Engineer: What surface does this nanobody cover on its target, a cyanobacterial VOC domain-containing protein?

Target: MSLGCSEAFVAIAAQDWPRAIAFYQALLDQPPRPCLENVYAEFHLPGLRLGIFKPGAQHRAEFAQPAQSAFSLCLEVMDLERAIAHLTQLGHPPTQPIVAASHGREVYAYDPEGNRLILHQGTRAGA

Starting nanobody: EVQLVESGGGVVQPGGSLRLSCVASRIDVRDSVIAWYRQTPGNQRDWLATIALAGMTLYADSVKGRFTVSRDNAKNTVYLQMNSLRPEDTALYYCRDEYNEYWGQGTLVTVSS

Structure prediction before any mutation:
């Protein structure tokens, strides 16, 4: 028996919701749509809708340890060094070196709430 | 264009309940983010509740535990169930389609003894 799921998206909680929205808007060069101030916003990535909500006061503890999560937002980028520079300019530089693998290079970064971003550049540059 | 029609407002005593309806046309409520707001004279519209992607619900602290937003996809309708109503809940209540930024016309709720 299946769950009967007809749609999926990713939602993250942001205790400092304005800072989280500013970060993702700048990171993605995309305004949120919709955007309900201090309530909920969406960003639309290739193949993924990302919701960012402000948790109610009684639910803050549920979302307090995002860096302990096994989940990551994995982002394929065209130029890893430029992506690192962009994150550095936003105040969120990766703190560990680039890890090389047979199919690409990657590095970890973190959003203002401590959620992990994995920046990956594949070895197959498009042409 | 999007059309949203609210209904179900009326006069109730404190402690009473009302169910507001927001019937949509030209959008599918299943694929949209619909929010409820209320407005008192001379004030900005206050956000109350949202039903978002995959039916995720969000509530303002002032109404959490008393108000419940839900939707009926077959009727293309979003509801606001309001329980334990207080005089300060007296307002004009609107639904809004957040993707298209379209407001309904509003339905009046009066809570008085």

Analyst: Mostly strands, with an adjoining loop. The target's F9, P34, L36, V39, Y40 and F53 form a largely hydrophobic patch, bordered by its charged E7, R33, E42 and R49. Numbering is sequential along each chain, with no antibody scheme. All structures and effects here are computed predictions, with no lab measurement behind them.

Engineer: What does A52V do in CDR2?

Analyst: It is favored by the calculation and enters the working design. Valine rests against target Y40, as alanine did, and binder M56 now reaches target A11. The extra methyl groups probably fit the ring more snugly.

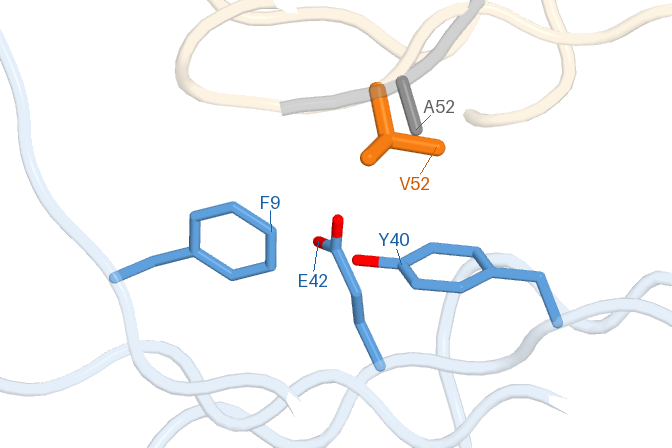
A52V beside target F9, Y40 and E42, with the old side chain gray, the new one orange and target residues blue. Dashes in these pictures mark polar contacts in a single prediction; only those that persist from model to model count as bonds in the text.

Engineer: And E98R, in CDR3?

Analyst: The calculation strongly disfavors it, so glutamate stays. Arginine keeps the contacts with target P34 and L36 and adds a hydrogen bond to the target's C35 backbone. The charge reverses, but these contacts don't explain the drop.

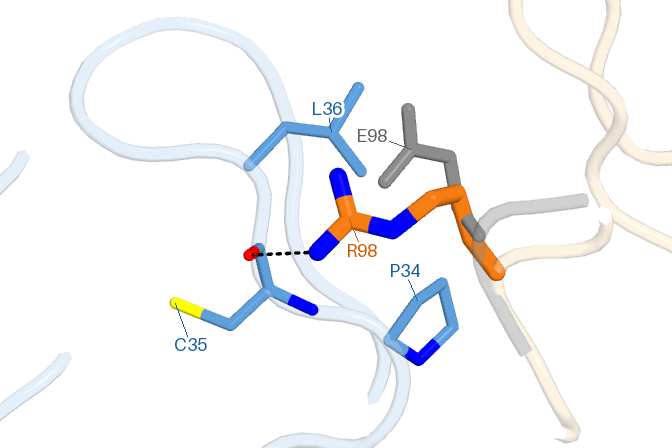
E98R with target P34, C35 and L36.

Engineer: How about V33Y+M56I, across CDR1 and CDR2?

Analyst: Strongly disfavored, with no reliable placement of the binder. In the working design, V33 touches target P34 and M56 spans target F9, A11 and Y40. A bulky tyrosine or a stiffer, branched isoleucine might not fit, but their effects can't be separated.

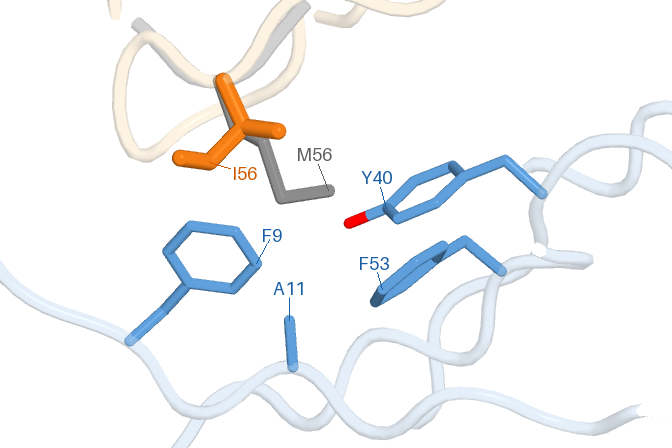
M56I, laid onto the earlier design's pose, with target F9, A11, Y40 and F53.

Engineer: What happens with L58Y+Y99N?

Analyst: This candidate is also heavily disfavored, and its docking is uncertain. Binder L58 lay against target Y40 and F53, while Y99 touched target R33, P34 and H44 and hydrogen-bonded to E42. Both replacements are more polar, and either could disturb that packing.

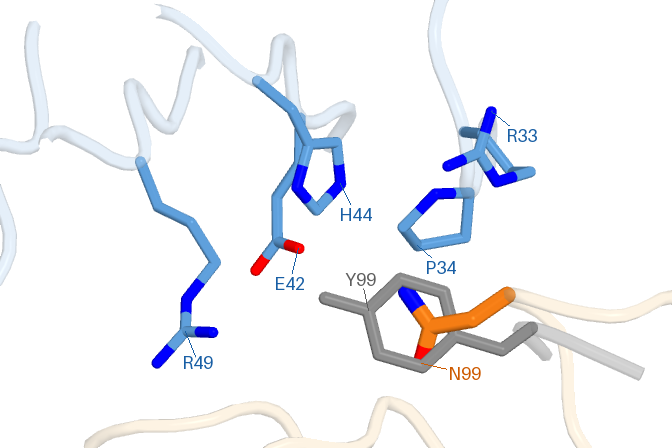
Y99N with target R33, P34, E42, H44 and R49.

Engineer: And L53V+E98R?

Analyst: The calculation disfavors the pair sharply and settles on no dependable arrangement. Valine shortens a leucine that reached target F9, E42 and R49. However, E98R alone already does badly in this design, so we learn little about valine.

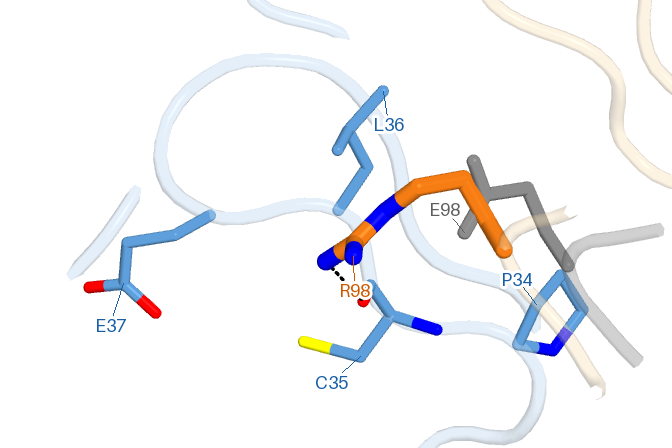
E98R with target P34, C35, L36 and E37.

Engineer: What about R30N, in CDR1?

Analyst: It is essentially neutral, and R30 stays. Both side chains only graze target E7, which suggests a peripheral position. Binder L53 gains contact with E7 and Y99 a hydrogen bond to target R49, without evident benefit.

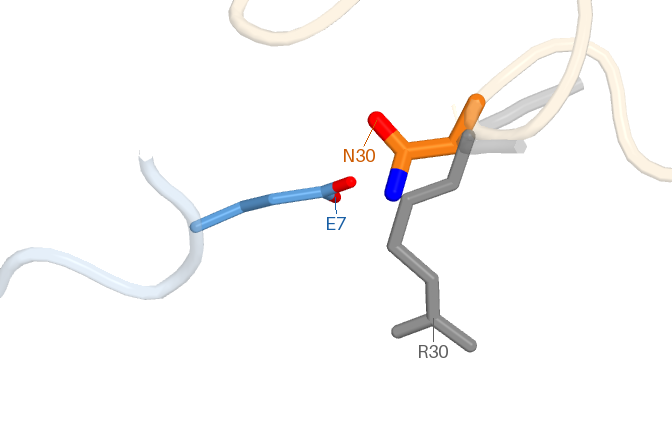
R30N beside target E7.

Engineer: How does D31Y+A54V fare?

Analyst: It is disfavored. Tyrosine removes a negative charge near target E7, lies against that residue and hydrogen-bonds to target S6, while valine still meets target F9. Binder V33 gains target Y40, but M56 loses F9 and A11. That lost packing may outweigh the gains, though neither mutation is isolated.

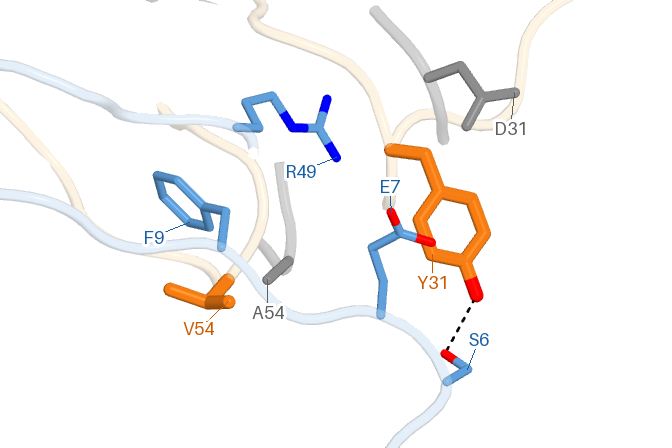
D31Y+A54V with target S6, E7, F9 and R49.

Engineer: And V33I by itself?

Analyst: Strongly disfavored, although isoleucine keeps target P34 and also reaches Y40. I infer that space is tight here, so even one added carbon may crowd the interface.

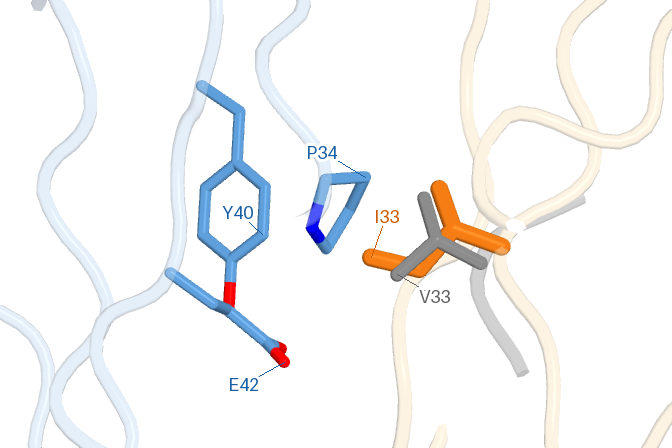
V33I with target P34, Y40 and E42.

Engineer: What comes of T50L+Y99M?

Analyst: The calculation favors it, and both mutations join the working design. Leucine extends threonine's contact with target L36 to Y40, plausibly suiting that oily patch. Methionine retains the packing on target R33 and P34 and the backbone hydrogen bond to R33, but gives up H44 and the bond to E42. Binder D31 also gains a backbone hydrogen bond to target R49. The credit belongs to the pair.

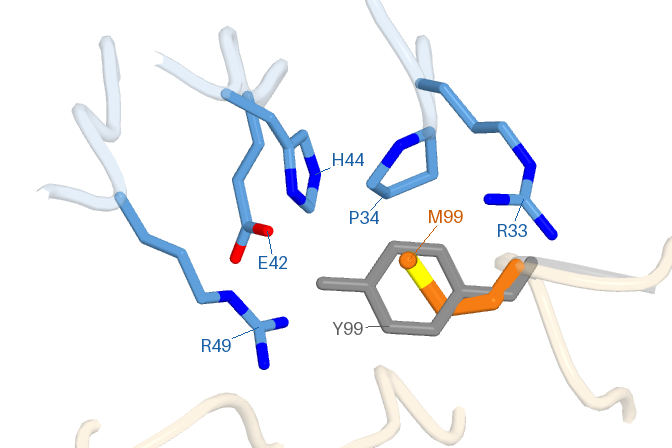
Y99M with target R33, P34, E42, H44 and R49.

Engineer: And V33A+L58F?

Analyst: This pair is favored and is carried forward. Alanine still touches target P34, while phenylalanine adds target V39 to leucine's contacts with Y40 and F53. Binder M56 shifts from Y40 to F53, V52 loses target F9, and M99 reaches target H44. A ring among aromatics and less bulk in a tight spot could each help.

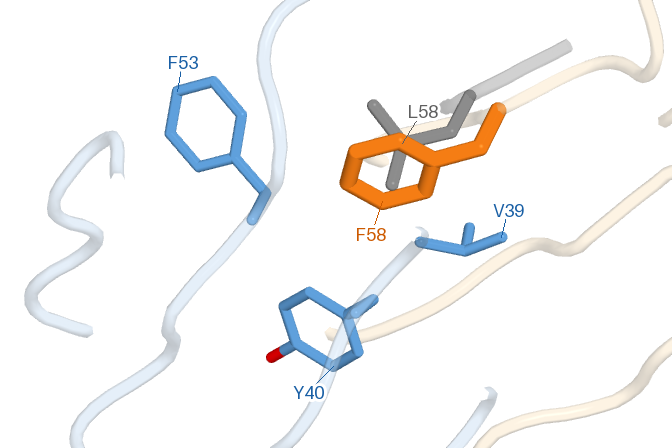
L58F with target V39, Y40 and F53.

Engineer: What does F58V do?

Analyst: It is heavily disfavored. Valine holds only target V39, apparently too short for Y40 and F53. Farther away, binder D31 loses its bond to target R49, and both the A54 backbone hydrogen bond and the framework R71 salt bridge to target E7 disappear. The ring seems to steady the whole interface.

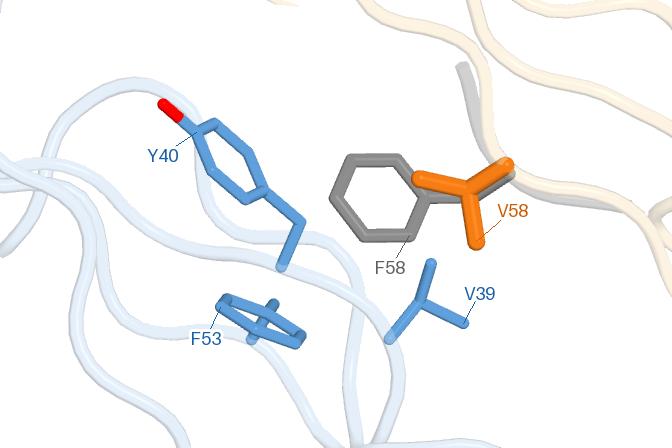
F58V with target V39, Y40 and F53.

Engineer: How about L50T+A54V?

Analyst: Strongly disfavored by the calculation, with no trustworthy binding geometry. It removes the leucine bridging target L36 and Y40, and enlarges an alanine lying against target E7 and F9. Lost packing, crowding or both could be responsible.

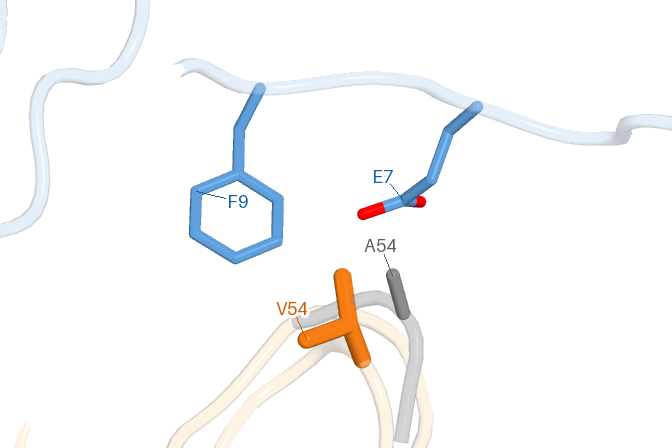
A54V with target E7 and F9.

Engineer: And L53I, in CDR2?

Analyst: The calculation is about indifferent, so leucine stays. Isoleucine meets the same target residues, E7, F9 and R49, suggesting that a branched hydrophobe of equal size serves equally well. Binder M99 loses target H44 at no apparent cost.

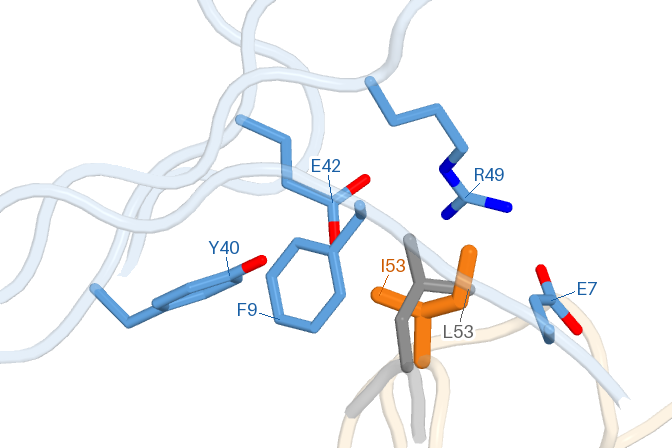
L53I with target E7, F9, Y40, E42 and R49.

Engineer: What about L53M?

Analyst: That one is disfavored. Methionine loses target F9 and merely brushes E7, R49 and their neighbors. The links from binder D31 to R49, and from A54 and R71 to E7, go too. A flexible, unbranched chain probably fills this spot less well.

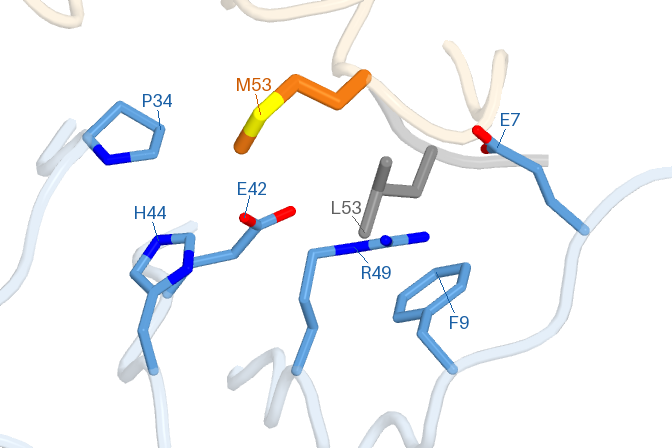
L53M with target E7, F9, P34, E42, H44 and R49.

Engineer: And D31S+L53G?

Analyst: It is disfavored by the calculation. Serine removes the like charge near target E7, but keeps no lasting contact, losing the backbone bond to target R49. Glycine hardly reaches R49, and binder A54 and R71 let go of E7. Missing leucine packing is a plausible cause, though serine may contribute.

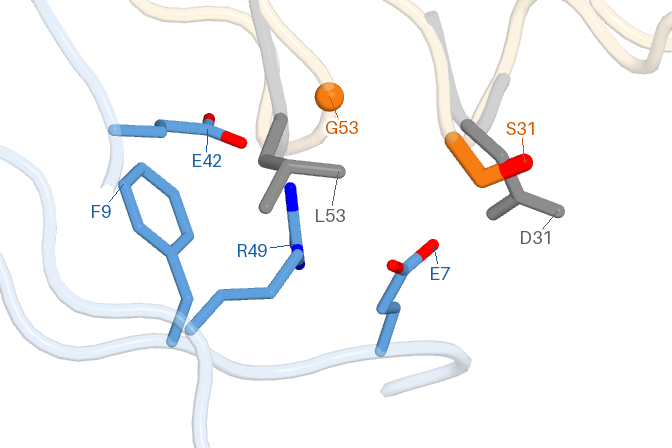
D31S+L53G with target E7, F9, E42 and R49.

Engineer: How does D31S+L53T do?

Analyst: The calculation disfavors it as well. Threonine hydrogen-bonds to target R49 but lacks leucine's packing, serine again makes no stable contact, and binder R71 loses its salt bridge. One polar bond seems insufficient to offset those losses.

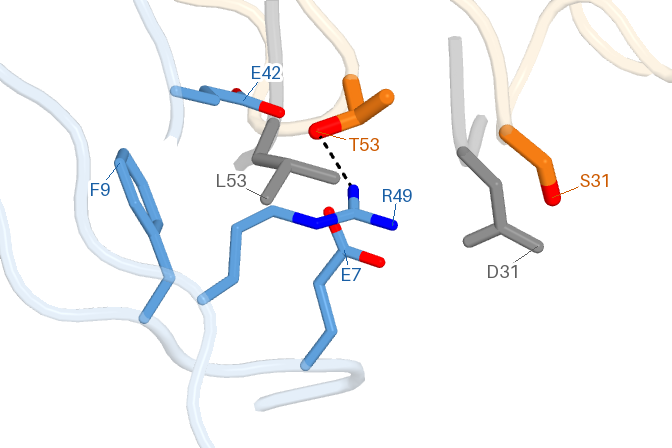
D31S+L53T with target E7, F9, E42 and R49.

Engineer: What does E98R do in the current working design?

Analyst: Here it is roughly neutral, and it isn't adopted. Arginine trades contact with target P34 for the hydrogen bond to the C35 backbone, and binder L53 gains target E42. That bond also formed when this mutation was strongly disfavored, so the effect seems to depend on the surrounding residues.

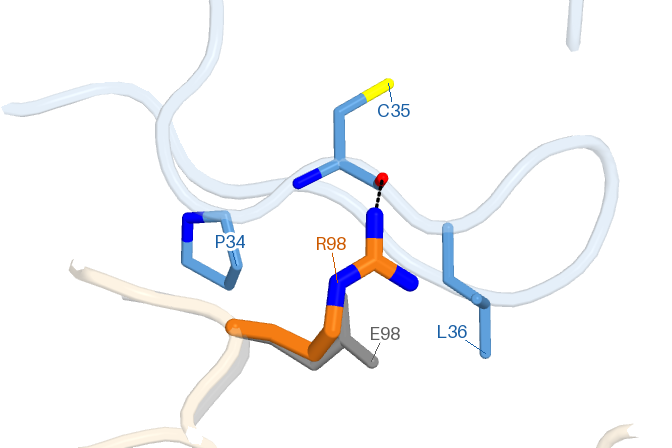
E98R with target P34, C35 and L36.

Engineer: And F58S+E98N?

Analyst: Sharply disfavored. Serine loses target Y40 and F53 and only skims V39, while asparagine moves from target P34 to L36. Binder W47 loses L36, and the backbone bonds from D31 and A54 vanish. The resemblance to F58V points to the missing ring, though asparagine's share is unknown.

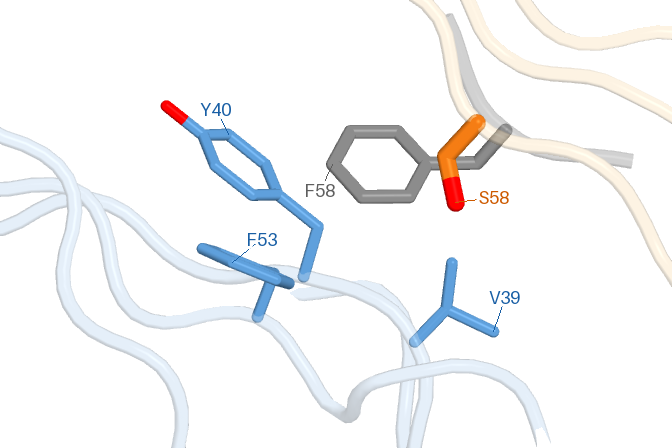
F58S with target V39, Y40 and F53.

Engineer: Which design comes out best overall?

Analyst: The one carrying V33A+T50L+A52V+L58F+Y99M. The calculation favors it strongly over the start, and its predicted interface is confident.

Final nanobody: EVQLVESGGGVVQPGGSLRLSCVASRIDVRDSAIAWYRQTPGNQRDWLALIVLAGMTFYADSVKGRFTVSRDNAKNTVYLQMNSLRPEDTALYYCRDEMNEYWGQGTLVTVSS

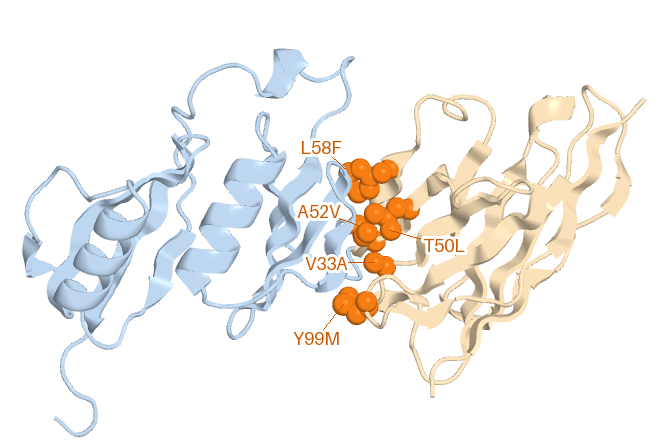
The final complex, with the target pale blue, the binder pale orange and side chains differing from the start as orange spheres.

Engineer: So what does this target want from a binder?

Analyst: The predictions favor closely fitted hydrophobic packing, mainly from CDR2. That means phenylalanine at binder position 58 against target V39, Y40 and F53, valine at 52 against Y40, and leucine or isoleucine at 53 against E7, F9 and R49. Leucine at 50, methionine at 99 and alanine at 33 suit the target's stretch from R33 to Y40, though each was favored as part of a pair. Binder W47 and M56 complete the packing, while D31, A54, R71 and M99 supply polar links to target R49, E7 and R33.

The predictions argue against shrinking position 58, going larger than valine at 33, or putting methionine at 53. With less certainty, because they came with other mutations, they discourage valine at 54 and glycine or threonine at 53. Arginine at 98 is neutral at best, and an added hydrogen bond or a removed charge repulsion is not enough by itself to predict tighter binding.